User: The target is a NUDIX domain-containing protein from the Rhizobium/Agrobacterium group.

Target sequence: MLSAGLRSDTHLTHKDGPMNDELKPWSVTASRITYEDRWIRVRSDDCITADGIVVAPFHVLDYPDWINVIPVMPDGRVLLTREYRHGRGEIVLGLVAGSLEPGDSKTGDAAMAAAERELREETGYQASTFVKLLTSYPNAASHSNMVTSWLALGLSRAGEPSFDPGEKVELLFADLAAILGELQSGAVIMQSMHVAALYAAESWLRRQASESLK

Starting minibinder: MRSAELDRYIKELQRKERQLREAIKEREESGGDNAALDERIENIEIQIIFIIYMIRRLEAEEQ

Predicted structure:
């Protein structure tokens, strides 16, 4: 009788019954680009809620979709990055990551193509297999984009890294269980999209190892 | 101090490593192109990665 679908008897139910019978999206009455340059695009919407409350302006950061990648080495360690992130003003641990670009959609899954390209560019590796781990919102309150997280397997060296001007990325190998322990203890802090991807990768690898015992 | 679970993965690693050595030997003896054997070897190598990850995790829990 157990089901994975979304129904009235599934894992999602209303806690105290409908307190708000009609949760609905807002209506957008006007929309304009209030700032745009090479790096950022701000869309500002004038909105009205379903019950008539004016919310204006509401600023949305209009980003392309993103990807991140967890490459798994033959010895089971994962490849991490160290990179300066100006939003924090710090050098932080992270993952291979980047935006989808127009060329990524030419032959199939644009997010997978972006993952392959960013892996090659930032590390010089290619992979024989990409596994989609999850899709998430970086910030649904104010960002328009999604992130798709990938596990990369069957790595081989394809060349030298190729960085954009001003971009510097250091590469590190890490024991996945150890880095997750450091994230959980607070000894290491990463962007939430990287944390989610690392936990999803660990869950996937454990399932595959368990399947190999059958 | 090794758990039974860790022991199972270590034994599975040994089994997969034997399978890999046999597949590589067969590939070397086949000569020329052999996509089926190349795919089998890669699949075994990937399975070994899953097992090594689990061994590393279980060993870390014992420390």
């Amino acid at each position: 009788m157990l089901s994975a679908g979304l129904r009235s008897d599934t894992h999602l139910t209303h806690k105290d019954g409908p307190m708000n019978d009609e949760l609905k999206p807002w209506s957008v009455t006007a929309s304009r680009i209030t700032y745009e340059d090479r790096w950022i695009r701000v869309r500002s919407d004038d909105c009205i809620t379903a019950d008539g409350i004016v919310v204006a302006p509401f600023h949305v950061l209009d980003y392309p979709d993103w990807i991140n990648v967890i490459p798994v080495m033959p010895d089971g360690r994962v490849l991490l990055t160290r990179e300066y992130r100006h939003g924090r003003g710090e050098i932080v641990l992270g993952l291979v990551a980047g935006s989808l670009e127009p060329g990524d959609s030419k032959t199939g899954d644009a997010a997978m193509a972006a993952a392959e390209r960013e892996l090659r560019e930032e590390t010089g590796y290619q992979a024989s297999t990409f596994v989609k781990l999850l899709t998430s919102y970086p910030n649904a309150a104010s960002h328009s984009n999604m992130v798709t997280s990938w596990l990369a397997l069957g790595l081989s060296r394809a060349g030298e890294p190729s960085f954009d001007p001003g971009e510097k990325v250091e590469l590190l190998f890490a024991d996945l269980a150890a880095i997750l322990g450091e994230l959980q203890s607070g000894a290491v802090i990463m962007q939430s999209m990287h944390v989610a991807a690392l936990y999803a990768a660990e869950s996937w690898l454990r399932r595959q190892a368990s399947e190999s015992l059958k | 101090m090794r758990s039974a679970e860790l022991d199972r993965y270590i034994k599975e690693l040994q089994r997969k490593e034997r399978q890999l050595r046999e597949a590589i030997k067969e590939r070397e003896e086949s000569g020329g192109d052999n996509a089926a054997l190349d795919e089998r070897i890669e699949n075994i190598e990937i399975q070994i990665i899953f097992i090594i990850y689990m061994i590393r995790r279980l060993e870390a829990e014992e420390q």

Advisor: Every structure and binding outcome here is computed, not measured.

User: What does tyrosine in place of the binder's Arg56 do to binding?

Advisor: It is predicted to weaken binding. Arg56 rests against the target's Arg77 despite their like charges. Tyrosine removes that repulsion, yet the candidate has no reliable pose, so contacts cannot explain the loss.

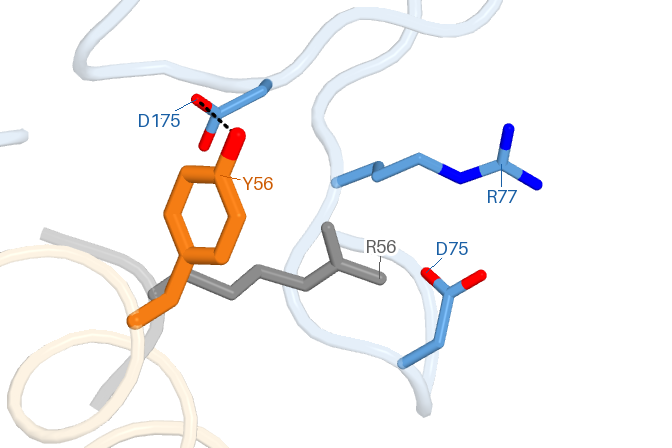
Tyrosine (orange) in place of Arg56 (gray), with target Asp75, Arg77 and Asp175 (blue). In every panel, a dashed line is a polar contact in that particular model; a bond that most other predictions lack is treated as absent in the text.

User: Is phenylalanine in place of Met54 an upgrade over the starting design?

Advisor: No, it's a predicted downgrade. Met54, on the binder's second helix, lies against the target's Arg206 and Ala209. A rigid ring may fit there less easily than flexible methionine, though the candidate's placement is uncertain.

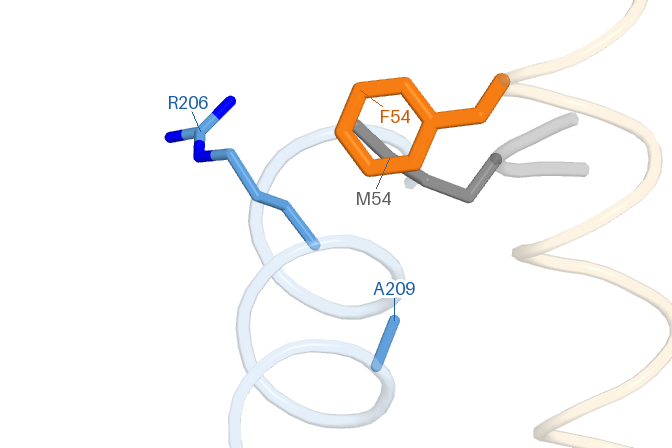
Phenylalanine in place of Met54, with target Arg206 and Ala209.

User: Would arginine in place of Tyr53 hurt binding?

Advisor: Yes, it's predicted to hurt badly. Tyr53 packs against the target's Leu176, Glu202 and Leu205 and hydrogen-bonds to Glu202. Arginine yields no dependable pose, perhaps because a charge suits those leucines poorly.

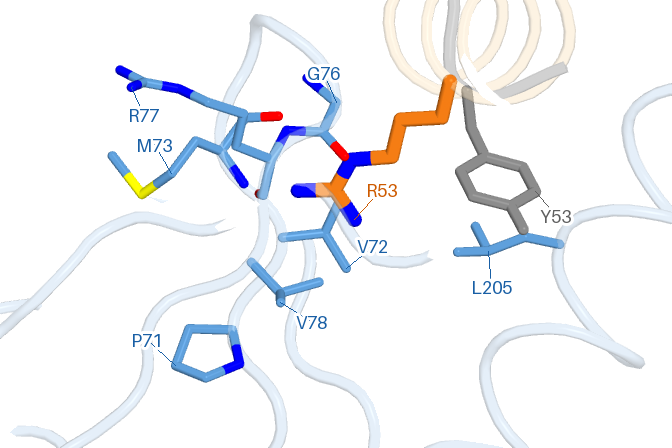
Arginine in place of Tyr53, overlaid on the earlier pose, with target residues including Gly76, Arg77 and Leu205.

User: What's your verdict on valine in place of Arg57: help, hindrance or neither?

Advisor: Neither, by prediction. Arg57 touches the target's Ala177 and forms a salt bridge with Glu202, but sits near the positive Arg206. Valine only grazes Ala177 and Arg206, so losing both attraction and repulsion may even out.

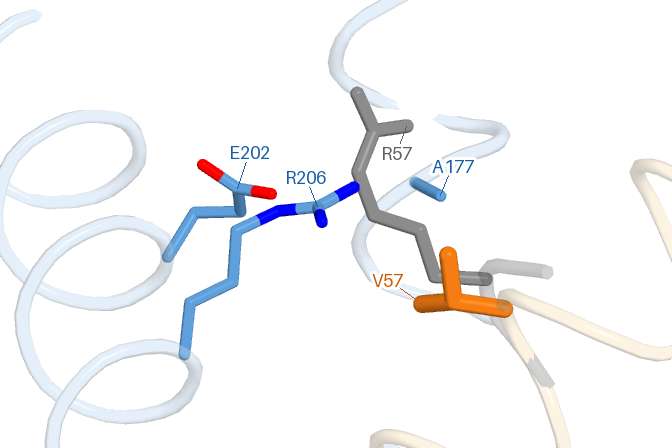
Valine in place of Arg57, with target Ala177, Glu202 and Arg206.

User: Could serine in place of Ile52 boost binding?

Advisor: Yes, a large boost is predicted, and this becomes the current lead. Ile52 presses a greasy side chain against the target's charged Asp75, while serine makes no lasting contact. The binder's Tyr53 trades target Leu205 for Ala177, and its Arg56 leaves target Arg77. Removing bulk beside the aspartate may let the helix settle better.

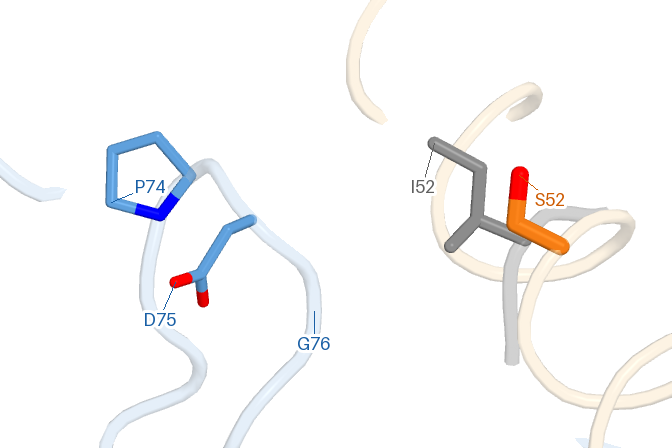
Serine in place of Ile52, with target Pro74, Asp75 and Gly76.

User: What does valine in place of Ile46 do?

Advisor: It weakens predicted binding. Ile46 packs against the target's Leu153, which the shorter valine scarcely reaches. The binder's Phe50 also loses that leucine, suggesting a looser hydrophobic cluster.

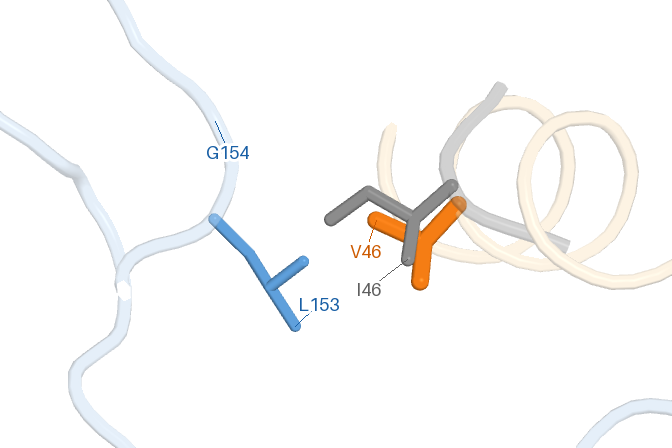
Valine in place of Ile46, with target Leu153 and Gly154.

User: Is arginine in place of Tyr9 an upgrade over the current lead?

Advisor: No, it's a steep predicted downgrade. Tyr9, on the binder's first helix, covers the target's Ala209 and Leu213. Arginine leaves the pose unresolved, and this nonpolar surface probably prefers a ring to a charge.

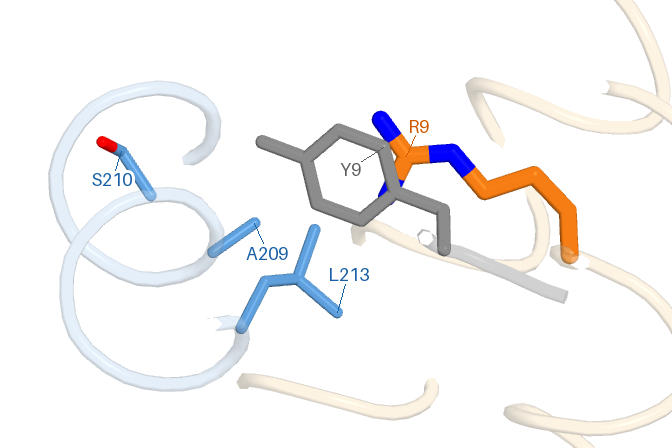
Arginine in place of Tyr9, with target Ala209, Ser210 and Leu213.

User: Would histidine in place of Phe50 hurt?

Advisor: Yes, severely, in the prediction. Phe50 contacts the target's Leu153, Trp204, Leu205, Gln208 and Ala209, and histidine loses the leucines. Its polar ring likely suits this oily patch poorly, even though the binder's Arg56 gains hydrogen bonds to the target backbone at Asp75 and Gly76.

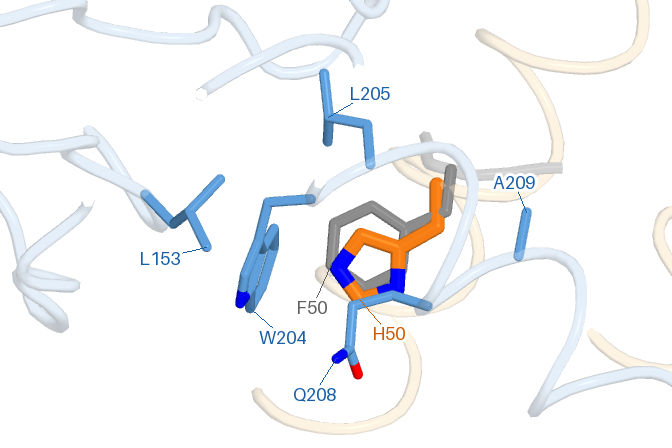
Histidine in place of Phe50, with target Leu153, Trp204, Leu205, Gln208 and Ala209.

User: And your verdict on methionine in place of Arg15?

Advisor: A major predicted hindrance. Arg15 only brushes the target's Ser212, and methionine has no stable contact, which hardly explains so large a loss. The effect may be indirect, since the binder's Ile51 and Tyr53 lose target Ser212 and Ala177, respectively.

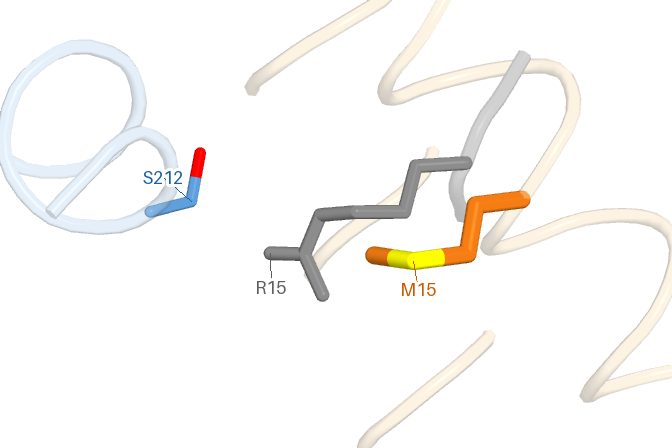
Methionine in place of Arg15, with target Ser212.

User: Could isoleucine in place of Phe50 boost binding?

Advisor: Yes, binding is predicted to improve, making this the current lead. Isoleucine gives up the target's Leu153 but keeps Trp204, Leu205, Gln208 and Ala209. The binder's Glu42, Ile46 and Tyr53 gain packing on target Ser128, Gly154 and Leu205, respectively. A smaller side chain that stays nonpolar may let its neighbors draw closer.

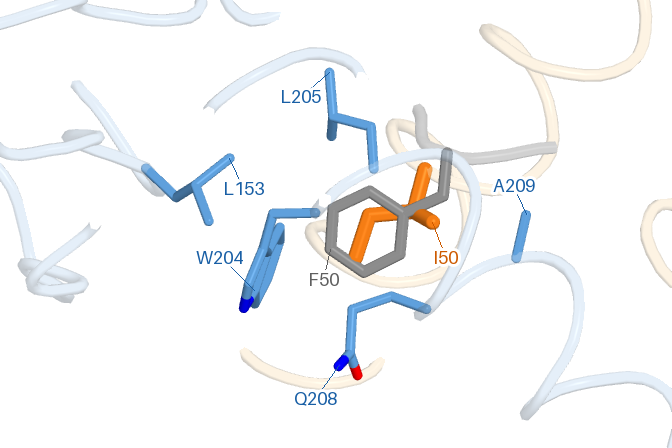
Isoleucine in place of Phe50, with target Leu153, Trp204, Leu205, Gln208 and Ala209.

User: What does isoleucine in place of Glu42 do?

Advisor: Predicted binding holds steady, so the current lead stays. Glu42 packs against and hydrogen-bonds to the target's Ser128, whereas isoleucine merely skims Ser128 and Gly154. That bond seems to contribute little.

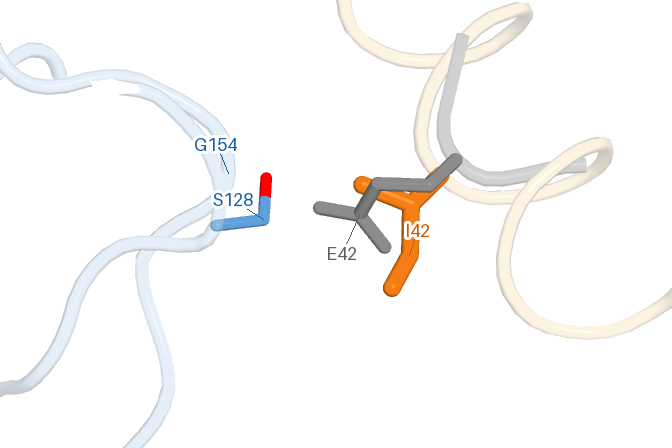
Isoleucine in place of Glu42, with target Ser128 and Gly154.

User: Is valine in place of Ile46 an upgrade now that position 50 is isoleucine?

Advisor: No, it's again a predicted downgrade. Valine keeps the target's Leu153 this time but loses Gly154, so reach appears to matter here.

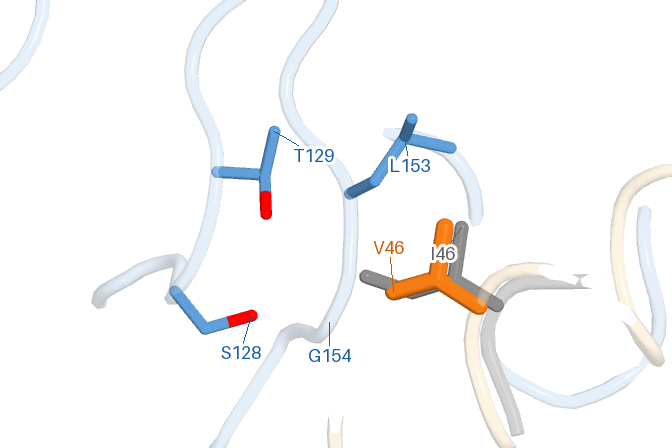
Valine in place of Ile46, with target Ser128, Thr129, Leu153 and Gly154.

User: Would threonine in place of Ile49, together with tyrosine in place of Ala60, hurt?

Advisor: No, the pair is predicted to help and becomes the current lead. Threonine keeps isoleucine's contact with the target's Pro74 and adds Val72. Tyrosine reaches target Ala177 and Ala178, where alanine has no steady partner. The binder's Tyr9 gains a hydrogen bond to the backbone of target Ala209, while its Tyr53 loses target Glu202. Broader coverage may explain the gain, but neither mutation can be credited alone.

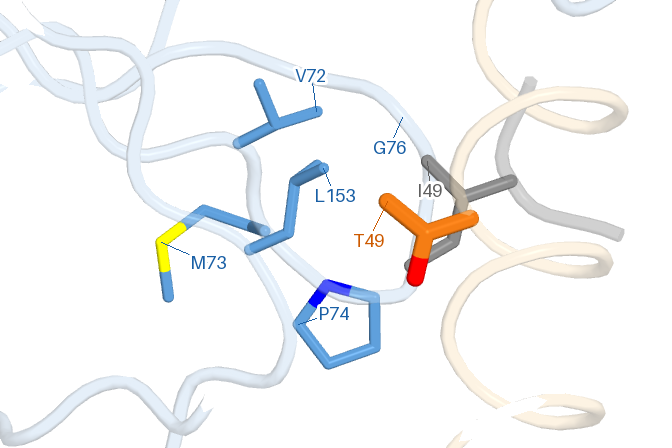
Threonine in place of Ile49, with target Val72, Met73, Pro74, Gly76 and Leu153.

User: What's your verdict on leucine in place of Ile46 plus isoleucine in place of Tyr60?

Advisor: Neither help nor hindrance is predicted, so neither is kept. Leucine preserves packing on the target's Leu153, while Ile60 meets target Asp175 instead of Ala177 and Ala178. The binder's Arg57 gains target Ala177, and its Arg56 loses its salt bridge and other contacts with target Asp75. These shifts may offset each other.

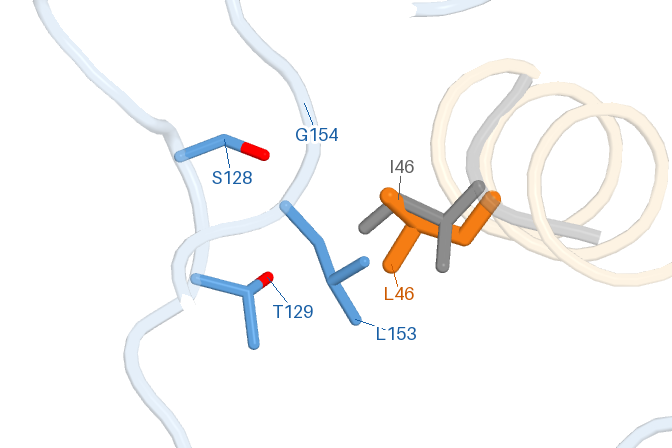
Leucine in place of Ile46, with target Ser128, Thr129, Leu153 and Gly154.

User: Could arginine in place of Ile50 boost binding?

Advisor: No, it's predicted to reduce binding sharply. Arginine touches the same target residues, Trp204, Gln208 and Ala209, but placing a charge on that largely nonpolar patch is probably costly. The binder's Tyr9 also loses its hydrogen bond to target Ala209.

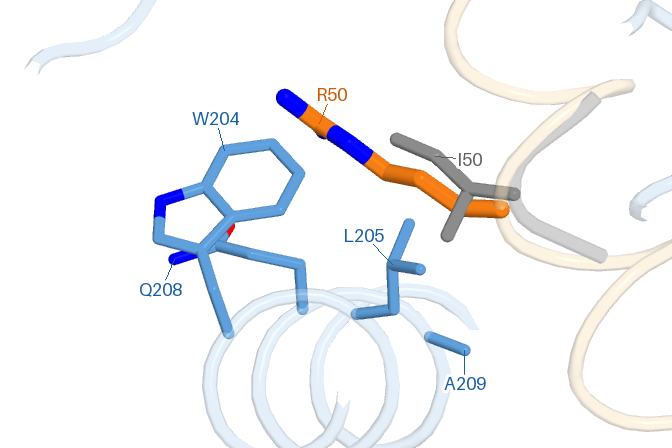
Arginine in place of Ile50, with target Trp204, Leu205, Gln208 and Ala209.

User: What do alanine in place of Arg8 and isoleucine in place of Glu42 do together?

Advisor: Nothing notable is predicted, and the current lead stands. Arginine and alanine alike only graze the target's Leu213. Isoleucine again gives up the hydrogen bond to target Ser128, suggesting both positions are peripheral.

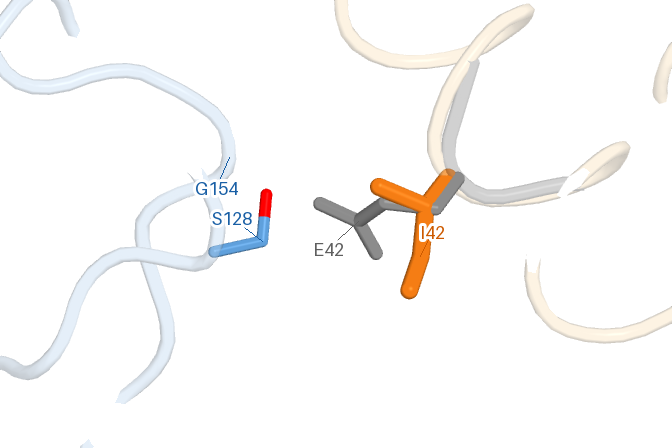
Isoleucine in place of Glu42, with target Ser128 and Gly154.

User: Is aspartate in place of Glu12, with phenylalanine in place of Tyr53, an upgrade?

Advisor: No, it's a predicted sideways move and isn't kept. Aspartate retains the target's Leu213 and adds a hydrogen bond to Ser212, while the binder's Tyr9 loses its bond to target Ala209. Phenylalanine keeps tyrosine's packing on target Gly76, Leu176, Leu205 and Arg206 and adds Glu202, suggesting the ring matters more than the hydroxyl.

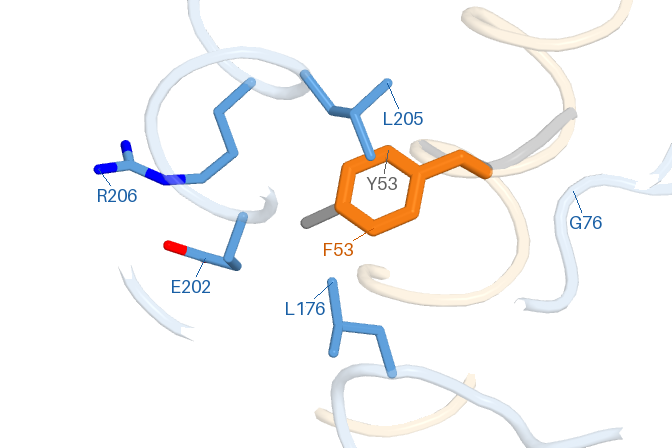
Phenylalanine in place of Tyr53, with target Gly76, Leu176, Glu202, Leu205 and Arg206.

User: Which design is best overall?

Advisor: The one with threonine in place of Ile49, isoleucine in place of Phe50, serine in place of Ile52 and tyrosine in place of Ala60. It has a confidently modelled interface and is predicted to bind far better than the start.

Final sequence: MRSAELDRYIKELQRKERQLREAIKEREESGGDNAALDERIENIEIQITIISYMIRRLEYEEQ

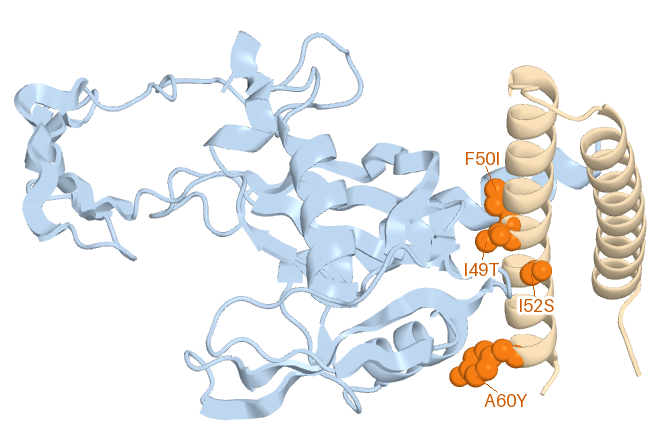
The final complex, with the target pale blue, the binder pale orange and the mutated side chains as orange spheres.

User: What does this target want from a binder?

Advisor: The predictions favor nonpolar packing along the target helix from Trp204 to Leu213 and on nearby Leu153 and Leu176. On the binder, that means tyrosine at 9, isoleucine at 50, an aromatic ring at 53, methionine at 54, and isoleucine or perhaps leucine at 46. Beside the target's Asp75 loop, they favor a small serine at 52 and arginine at 56. Thr49 and Tyr60 help as a pair, and Arg15 is worth keeping for unclear reasons. Positions 8, 42 and 57 tolerate the mutations tried.

The predictions disfavor arginine at 9, 50 or 53, histidine at 50, valine at 46, phenylalanine at 54, tyrosine at 56, methionine at 15, and a bulky isoleucine at 52.